The target is a YggU family protein from Eurotiales: MSNPSSQLFRLIQNTATKHRHPKQISNKYSLQISCNVKPNASANREGIIAVGPEKVDVCVAAVPRDGEANAAVSRVFAQILKVPKSTVVVIRGLKSRDKTLCVSDLEIGSEGEEKFIQQVRQKLEEAVIKK

The starting minibinder, our first template: QFILLIIAIILLYIIIRQARRAKNEEGIQKVFYSLHKIRTNYREALEEEIAEQGNGEEKEEEVEEEMRKLDREIDKIKDSIYKIYDKLQ

The predicted pose of the binder on its target:
């Protein structure tokens, strides 16, 4: 059967081995999100179209130049996840519709990684645009 | 605080030079990693400075306000990096 194909989200701990103090007092994480970006939407239709099993379908108003689309998709996710735009970057697929975003500087609550990912998924699903 | 911000801005300028030397997506990933490290180091230094000046209680809101100053510059740098890479190809 298929392997676990939940590559939609990858949670990475950023401070596992570096230490100014051997114990990290706050665990900082990065979240990688796979998405497919559709350009040339009207300005009022920018947003998440669907949250699929392997990637998030996103529509942006930007022209299909990599610089503009990358900035637009980063902004969309930063707004939905309520994180600073500075912490959201496109790290893969800079010239492709299939992109990987990285959201850095995240703190995970005491409920753990699985619950955190569930909360992110819920925020994205709630943000799906209608019509 | 003022000196910390100036140092961080100088380091961000160096990031632009690094971005211009990137030839592929792995190079861009390294540039963004360096950008993240600059942000993290600035935050850590800022937190230490505020703790030394204050009464010992950490002021999370004060740190976040100062972080917004750097974040505005980082946003400009991000947009520049995307444009630089777009022009390489």
């Amino acid at each position: 059967m298929s392997n676990p194909s939940s590559q939609l989200f990858r949670l990475i701990q950023n401070t596992a081995t570096k230490h100014r103090h051997p114990k990290q007092i706050s665990n900082k994480y990065s979240l990688q999100i796979s998405c497919n970006v559709k350009p040339n939407a009207s300005a009022n239709r920018e947003g998440i179209i669907a949250v699929g099993p392997e990637k998030v379908d996103v529509c942006v108003a930007a022209v299909p130049r990599d610089g503009e689309a990358n900035a637009a998709v980063s902004r969309v996710f930063a707004q939905i996840l309520k994180v600073p735009k500075s912490t959201v970057v496109v790290i893969r697929g800079l010239k492709s519709r299939d992109k990987t975003l990285c959201v850095s500087d995240l703190e995970i609550g005491s409920e753990g990684e699985e619950k955190f990912i569930q909360q992110v998924r819920q925020k994205l699903e709630e943000a799906v645009i209608k019509k | 605080q003022f000196i910390l911000l100036i140092i961080a801005i100088i380091l961000l300028y160096i990031i632009i030079r690094q971005a211009r030397r990137a030839k592929n997506e792995e190079g861009i990933q390294k540039v963004f990693y360096s950008l993240h490290k600059i942000r993290t180091n600035y935050r850590e230094a800022l937190e230490e400075e505020i703790a030394e000046q204050g009464n010992g209680e950490e002021k999370e809101e004060e740190v976040e306000e100062e972080m917004r100053k750097l974040d505005r510059e980082i946003d400009k740098i991000k947009d520049s990096i995307y444009k630089i890479y777009d022009k390489l190809q």

Every structure and every effect on binding here is predicted by a model, not measured.

We begin with tryptophan in place of Gln29 on the binder's second helix, plus tyrosine in place of Lys78 and histidine in place of Tyr82 on its third. The old residues all hydrogen-bond to target backbone: Gln29 at Ile91, Lys78 at Lys85 and Val88, and Tyr82 at Val90. In a word, the prediction is worse, and by a lot. The model finds no reliable placement, perhaps because those bonds hold the binder along the target's strand.

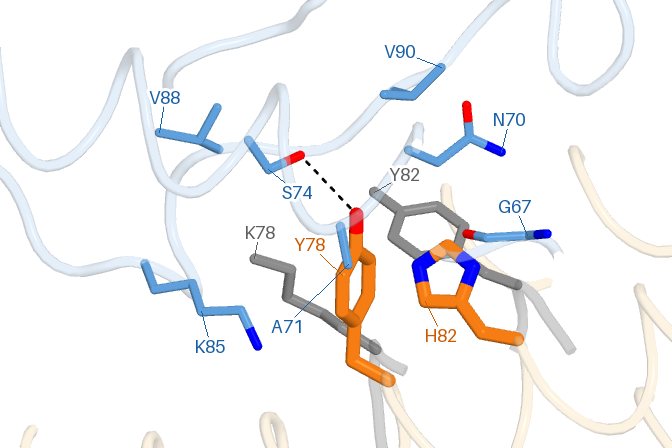
Histidine in place of Tyr82 and tyrosine in place of Lys78, old side chains gray and new orange, with target residues including Lys85, Val88 and Val90 in blue. Throughout, dashed lines are the polar contacts of just the one model drawn; the text follows the consensus of the predictions, so the two can differ.

The next mutant has leucine in place of Phe32, which rests on the target's Val89 from helix two, and asparagine in place of the terminal Gln89, which lies against the target's Lys95. In silico, it looks like a major downgrade. Leu32 reaches the target's Val89 and Leu94, but Asn89 makes only glancing contact. The binder shifts and its Gln29 loses the backbone bond, which may contribute.

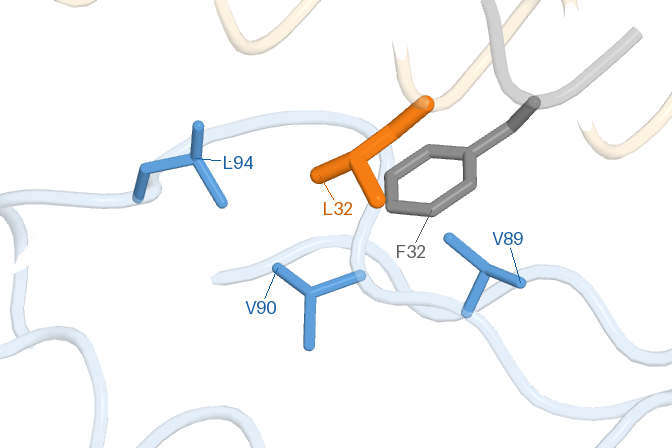
Leucine in place of Phe32, with the target's Val89, Val90 and Leu94.

Leucine in place of Phe32 now comes with asparagine in place of Asp86, a third-helix residue bonded to the backbone of the target's Asp66 despite their like charges. Relative to the template, the modelled interaction is much weaker. The binder shifts again, and Asn86 only grazes that loop. Any relief of repulsion apparently fails to cover the lost contacts.

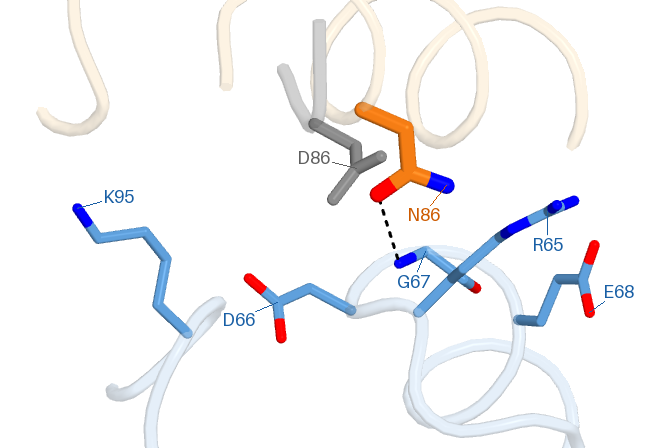
Asparagine in place of Asp86, with the target's Arg65, Asp66, Gly67 and Glu68.

Now take isoleucine in place of Glu25, threonine in place of Ile74 and alanine in place of Asp75. Glu25, on helix two, bonds to the backbone of the target's Gly93 and Leu94; the others meet the target's Ser86 from helix three. It would seem that predicted affinity ends up far lower. No convincing complex forms, plausibly because isoleucine and alanine side chains cannot hydrogen-bond.

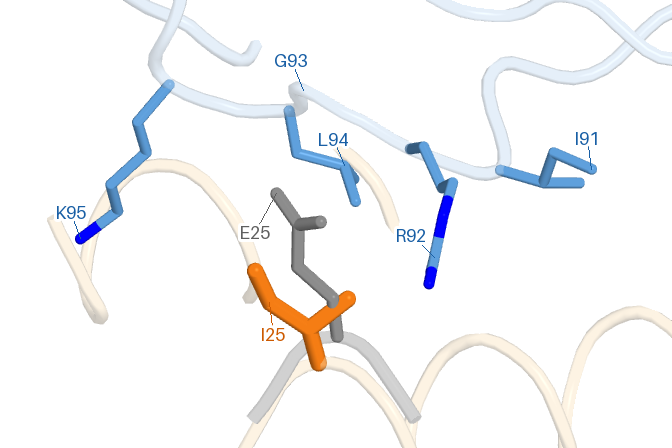
Isoleucine in place of Glu25, overlaid on the template's pose, with the target's Arg92, Gly93 and Leu94.

Another mutant puts leucine in place of Ile16, on helix one without steady target contact, and isoleucine in place of His36, which brushes the target's Asn14, Ser104 and Asp105 from helix two. As a result, computed affinity is gained, and this becomes the template. Leu16 stays out of contact, while Ile36 settles on the target's Ser104. The binder's Tyr33, Arg43 and Tyr85 gain polar links to the target's Gln32, Asp105 and Lys95 respectively, though Gln29 lets go of the target's Ile91. I suspect the branched hydrophobe seats helix two better, but neither substitution is tested alone.

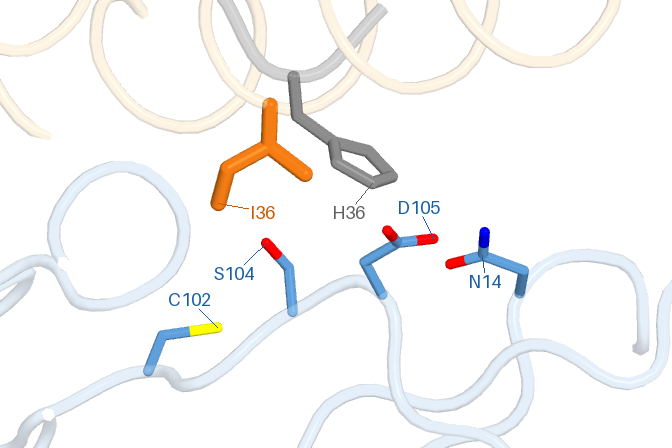
Isoleucine in place of His36, with the target's Asn14, Ser104 and Asp105.

Onto this go glutamine in place of Tyr85, which lies on the target's Leu94 and Lys95 from helix three, and arginine in place of Asp86, beside the target's Asp66. If tested, the mutant should come out far behind the template. Arginine ought to suit an acidic neighbour, yet the model cannot place the binder with confidence; losing the ring or the aspartate's backbone bond may matter more.

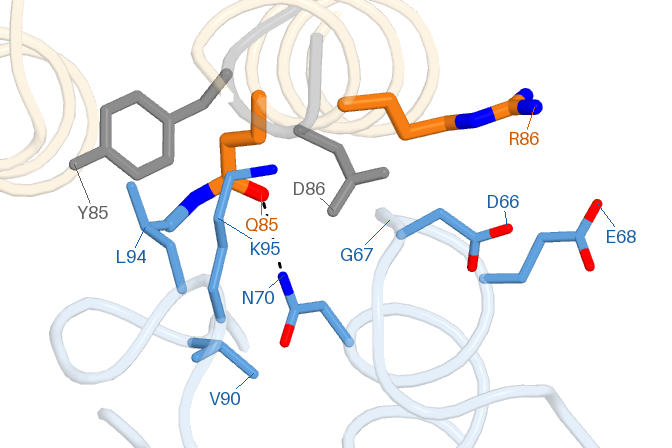
Arginine in place of Asp86 and glutamine in place of Tyr85, with the target's Asp66, Leu94 and Lys95.

Along helix three, we try methionine in place of Asp71, asparagine in place of Ile74 and phenylalanine in place of Lys78. The first two originals touch the target's Ser86, and the lysine bonds to nearby target backbone. My short summary of the prediction is much worse. No dependable pose emerges, and as with tyrosine earlier, a ring at 78 probably cannot replace an amine's bonds to carbonyls.

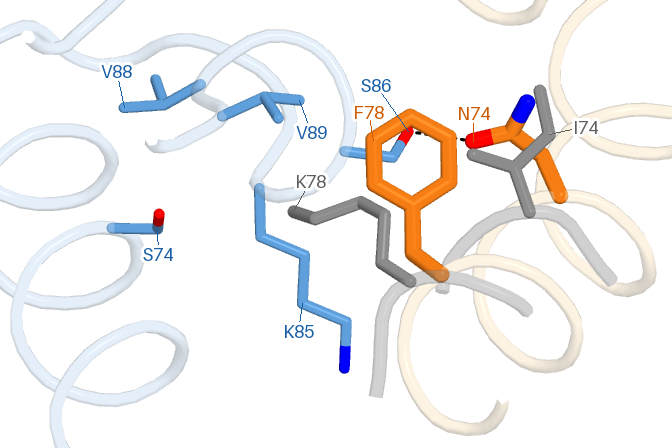
Phenylalanine in place of Lys78 and asparagine in place of Ile74, with the target's Lys85, Ser86 and Val88.

Next come phenylalanine in place of Tyr85 and phenylalanine in place of Leu88, in the binder's tail; both originals make backbone hydrogen bonds with the target's Lys95. Checked computationally, this is a steep downgrade. Phe85 keeps the packing, but both bonds go, Phe88 scarcely makes contact, and Tyr33 loses the target's Gln32. The missing hydroxyl or the bulkier tail could be responsible.

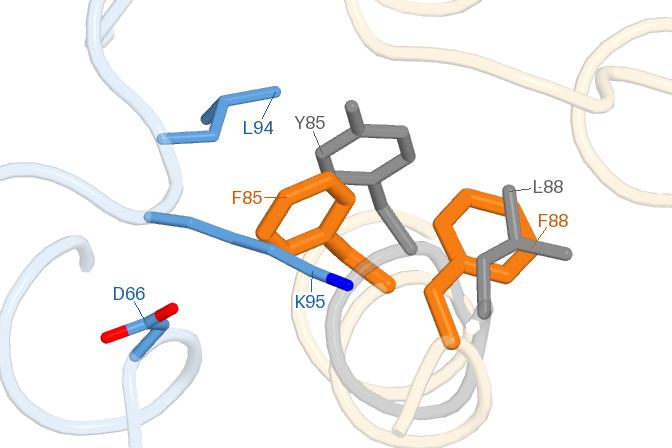
Phenylalanine in place of both Tyr85 and Leu88, with the target's Asp66, Leu94 and Lys95.

Consider methionine in place of Arg39 with lysine in place of Tyr85. From helix two, Arg39 touches the target's Ser86 and Thr87 and pairs with its Asp105; Tyr85 covers its Leu94 and Lys95. Against the template, the predicted interaction is far weaker, with no settled arrangement. Methionine cannot keep the salt bridge, and lysine brings like charge toward the target's Lys95, so either may hurt.

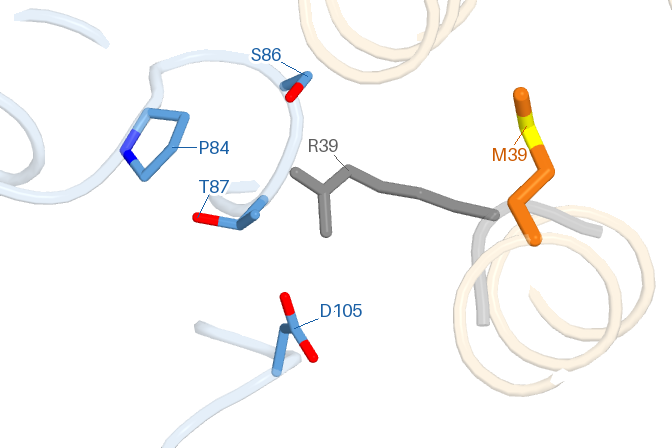
Methionine in place of Arg39, overlaid on the template's pose, with the target's Ser86, Thr87 and Asp105.

Then we have arginine in place of Glu44, on helix two with no stable partner, and asparagine in place of both Asp71 and Ile74, which contact the target's Ser86. This would seem to leave modelled affinity much lower. Both asparagines hydrogen-bond to that serine, and Arg44 skims the target's Thr17. These contacts don't explain the drop, though elsewhere Tyr33 loses its bond and the binder's Glu60 nears the target's Glu107.

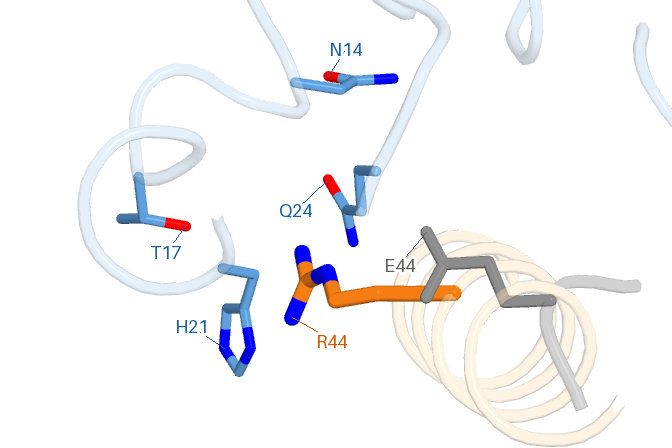
Arginine in place of Glu44, with the target's Asn14, Thr17, His21 and Gln24.

The following mutant carries phenylalanine in place of Tyr82 and tyrosine in place of Asp86. Tyr82 nestles among the target's Gly67, Asn70, Ala71 and Leu94 and bonds to its Val90 backbone; Asp86 bonds to its Asp66. With these changes, much predicted affinity is lost, and the docking becomes uncertain. Phenylalanine lacks only the hydroxyl, so that bond may be important, although bulk at 86 could also be to blame.

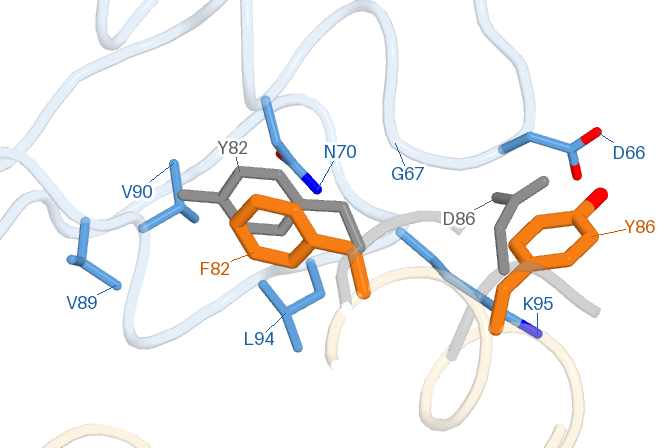
Phenylalanine in place of Tyr82 and tyrosine in place of Asp86, with the target's Asp66, Asn70 and Val90.

Here we put asparagine in place of Tyr33, which touches the target's Gln32 and Ile91, and lysine in place of Asp75, which bonds to its Ser86 backbone. In a test, this is expected to trail the template badly. Neither new residue holds a contact, presumably because asparagine is too short at 33 and lysine fits poorly at 75.

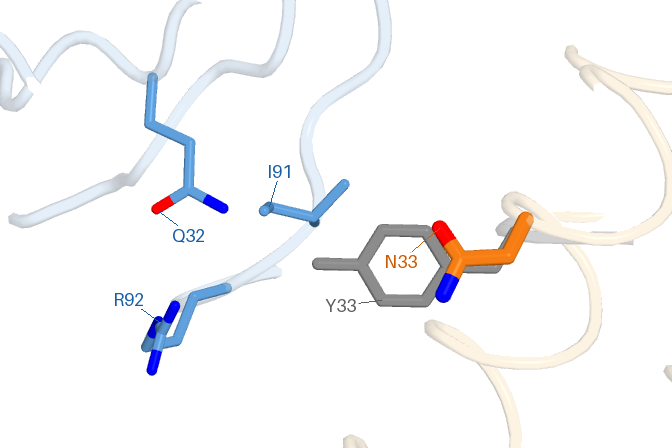
Asparagine in place of Tyr33, with the target's Gln32, Ile91 and Arg92.

Tryptophan in place of Phe32, glutamate in place of Tyr85 and alanine in place of Asp86 alter the contacts with the target's Val89, Leu94–Lys95 and Asp66 respectively. The computed verdict, briefly, is far worse. Trp32 keeps its partner, Glu85 bonds to the target's Asn70, and Ala86 touches its Asp66. Packing on the target's Lys95 disappears, however, as does Asp75's hold on its Ser86, which may outweigh the gains.

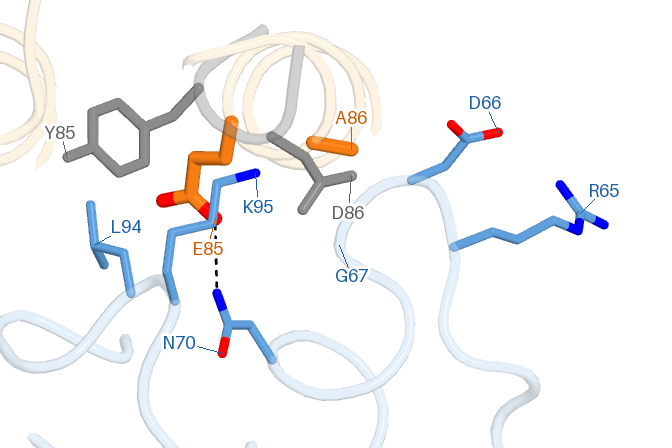
Alanine in place of Asp86 and glutamate in place of Tyr85, with the target's Asp66, Asn70 and Lys95.

We move to glutamine in place of Tyr13, leucine in place of Thr40 and asparagine in place of Asp75. Tyr13, on helix one, has no lasting contact; Thr40, on helix two, just reaches the target's Asn14; Asp75 bonds to its Ser86. In silico this looks like an upgrade, and it becomes the template. Gln13 stays clear, Asn75 preserves the backbone bond, and Leu40 lies against the target's Asn14 and Lys28. That added packing is my best guess at the cause, though the three substitutions are not separated.

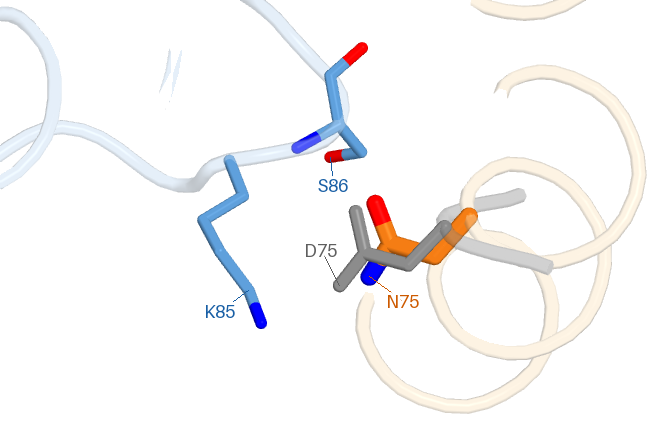
Asparagine in place of Asp75, with the target's Lys85 and Ser86.

Leucine in place of Phe32, over the target's Val89, returns with phenylalanine in place of Ile3 and lysine in place of Glu47, non-contacting positions on helices one and two. Relative to the template, predicted binding is about the same, so none is kept. Phe3 and Lys47 remain unengaged, Leu32 adds the target's Leu94, and Ile36 trades the target's Ser104 for its Val89. Leucine at 32 thus seems tolerable, at least in this setting.

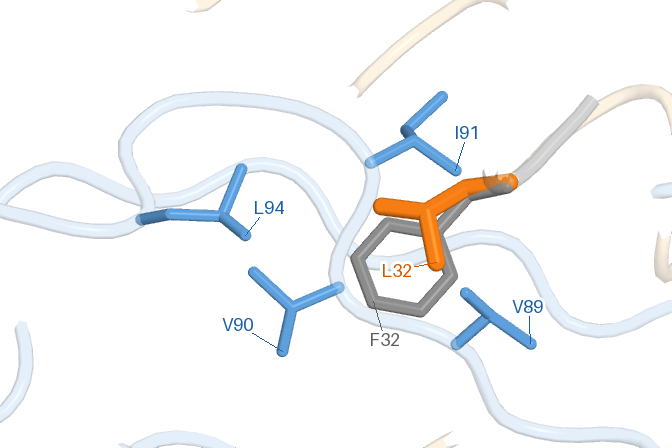
Leucine in place of Phe32, with the target's Val89, Ile91 and Leu94.

Isoleucine in place of Glu25 is now paired with asparagine in place of Asp71; the originals bond to the target's Gly93–Leu94 backbone and Ser86 respectively. Computed affinity appears to fall a long way, with no trustworthy pose. Since Asn71 kept its contacts earlier, my suspicion falls on losing the glutamate.

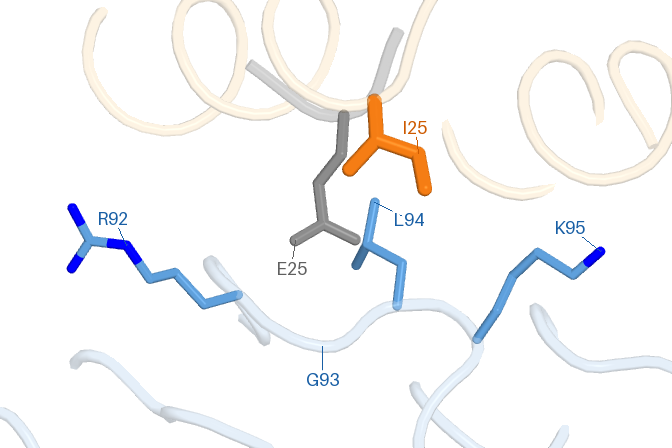
Isoleucine in place of Glu25, with the target's Arg92, Gly93, Leu94 and Lys95.

On helix two, we try glutamate in place of Gln29, leucine in place of Phe32 and phenylalanine in place of Tyr42. Gln29 again rests on the target's Ile91 and Phe32 on its Val89, while Tyr42 has no regular partner. As a result, predicted affinity is lost, and the template stands. Glu29 adds the target's Arg92 and Leu32 its Leu94, with Phe42 unengaged, but the binder's Glu25 stops packing on both. The new acid may be displacing its like-charged neighbour.

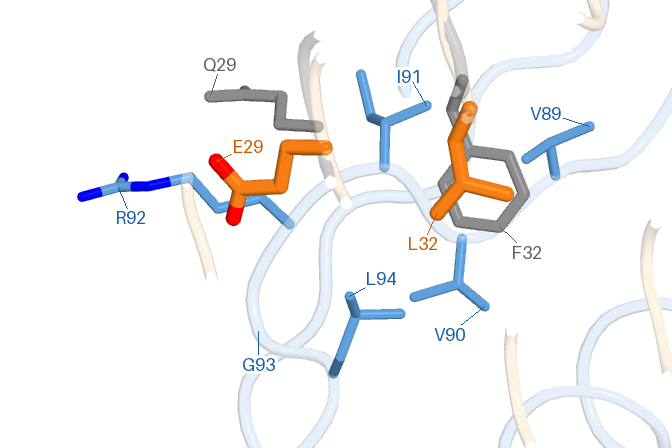
Leucine in place of Phe32 and glutamate in place of Gln29, with the target's Val89, Ile91, Arg92 and Leu94.

The best design carries Gln13, Leu16, Ile36, Leu40 and Asn75, and is predicted to bind far better than the start, with a confidently modelled interface: QFILLIIAIILLQIILRQARRAKNEEGIQKVFYSLIKIRLNYREALEEEIAEQGNGEEKEEEVEEEMRKLDREINKIKDSIYKIYDKLQ

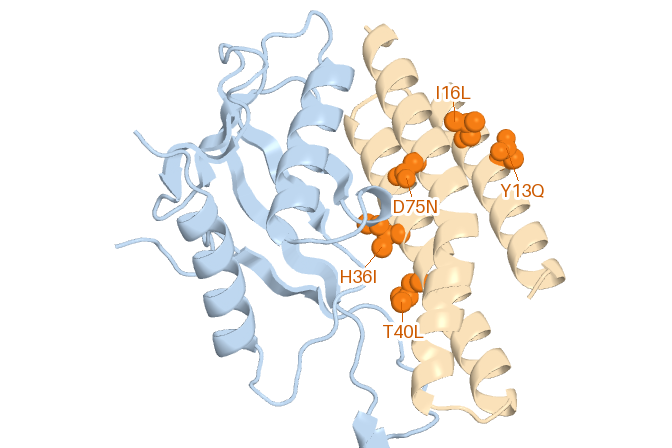
The final complex, target pale blue and binder pale orange, with side chains that differ from the start as orange spheres.

The predictions favor a binder that meets this target's exposed backbone with hydrogen-bonding side chains: Glu25 at the target's Gly93 and Leu94, Lys78 at its Lys85 and Val88, Tyr82 at its Val90, and asparagine or aspartate at 75 against its Ser86, supported by Asp71 and Ile74. They also favor tyrosine at 33 and 85, phenylalanine or sometimes leucine at 32, and aliphatic residues at 36 and 40. Charge completes the modelled interface, with Arg39 and Arg43 pairing with the target's Asp105, and Glu48 and Glu52 with its Lys18–Arg20 loop.

They disfavor swapping those backbone partners for hydrophobes or different rings, shortening Tyr33, and remodelling the binder from Tyr85 onward, even to remove the like charge at Asp86. Because every mutant combines substitutions, each single-position preference remains an inference.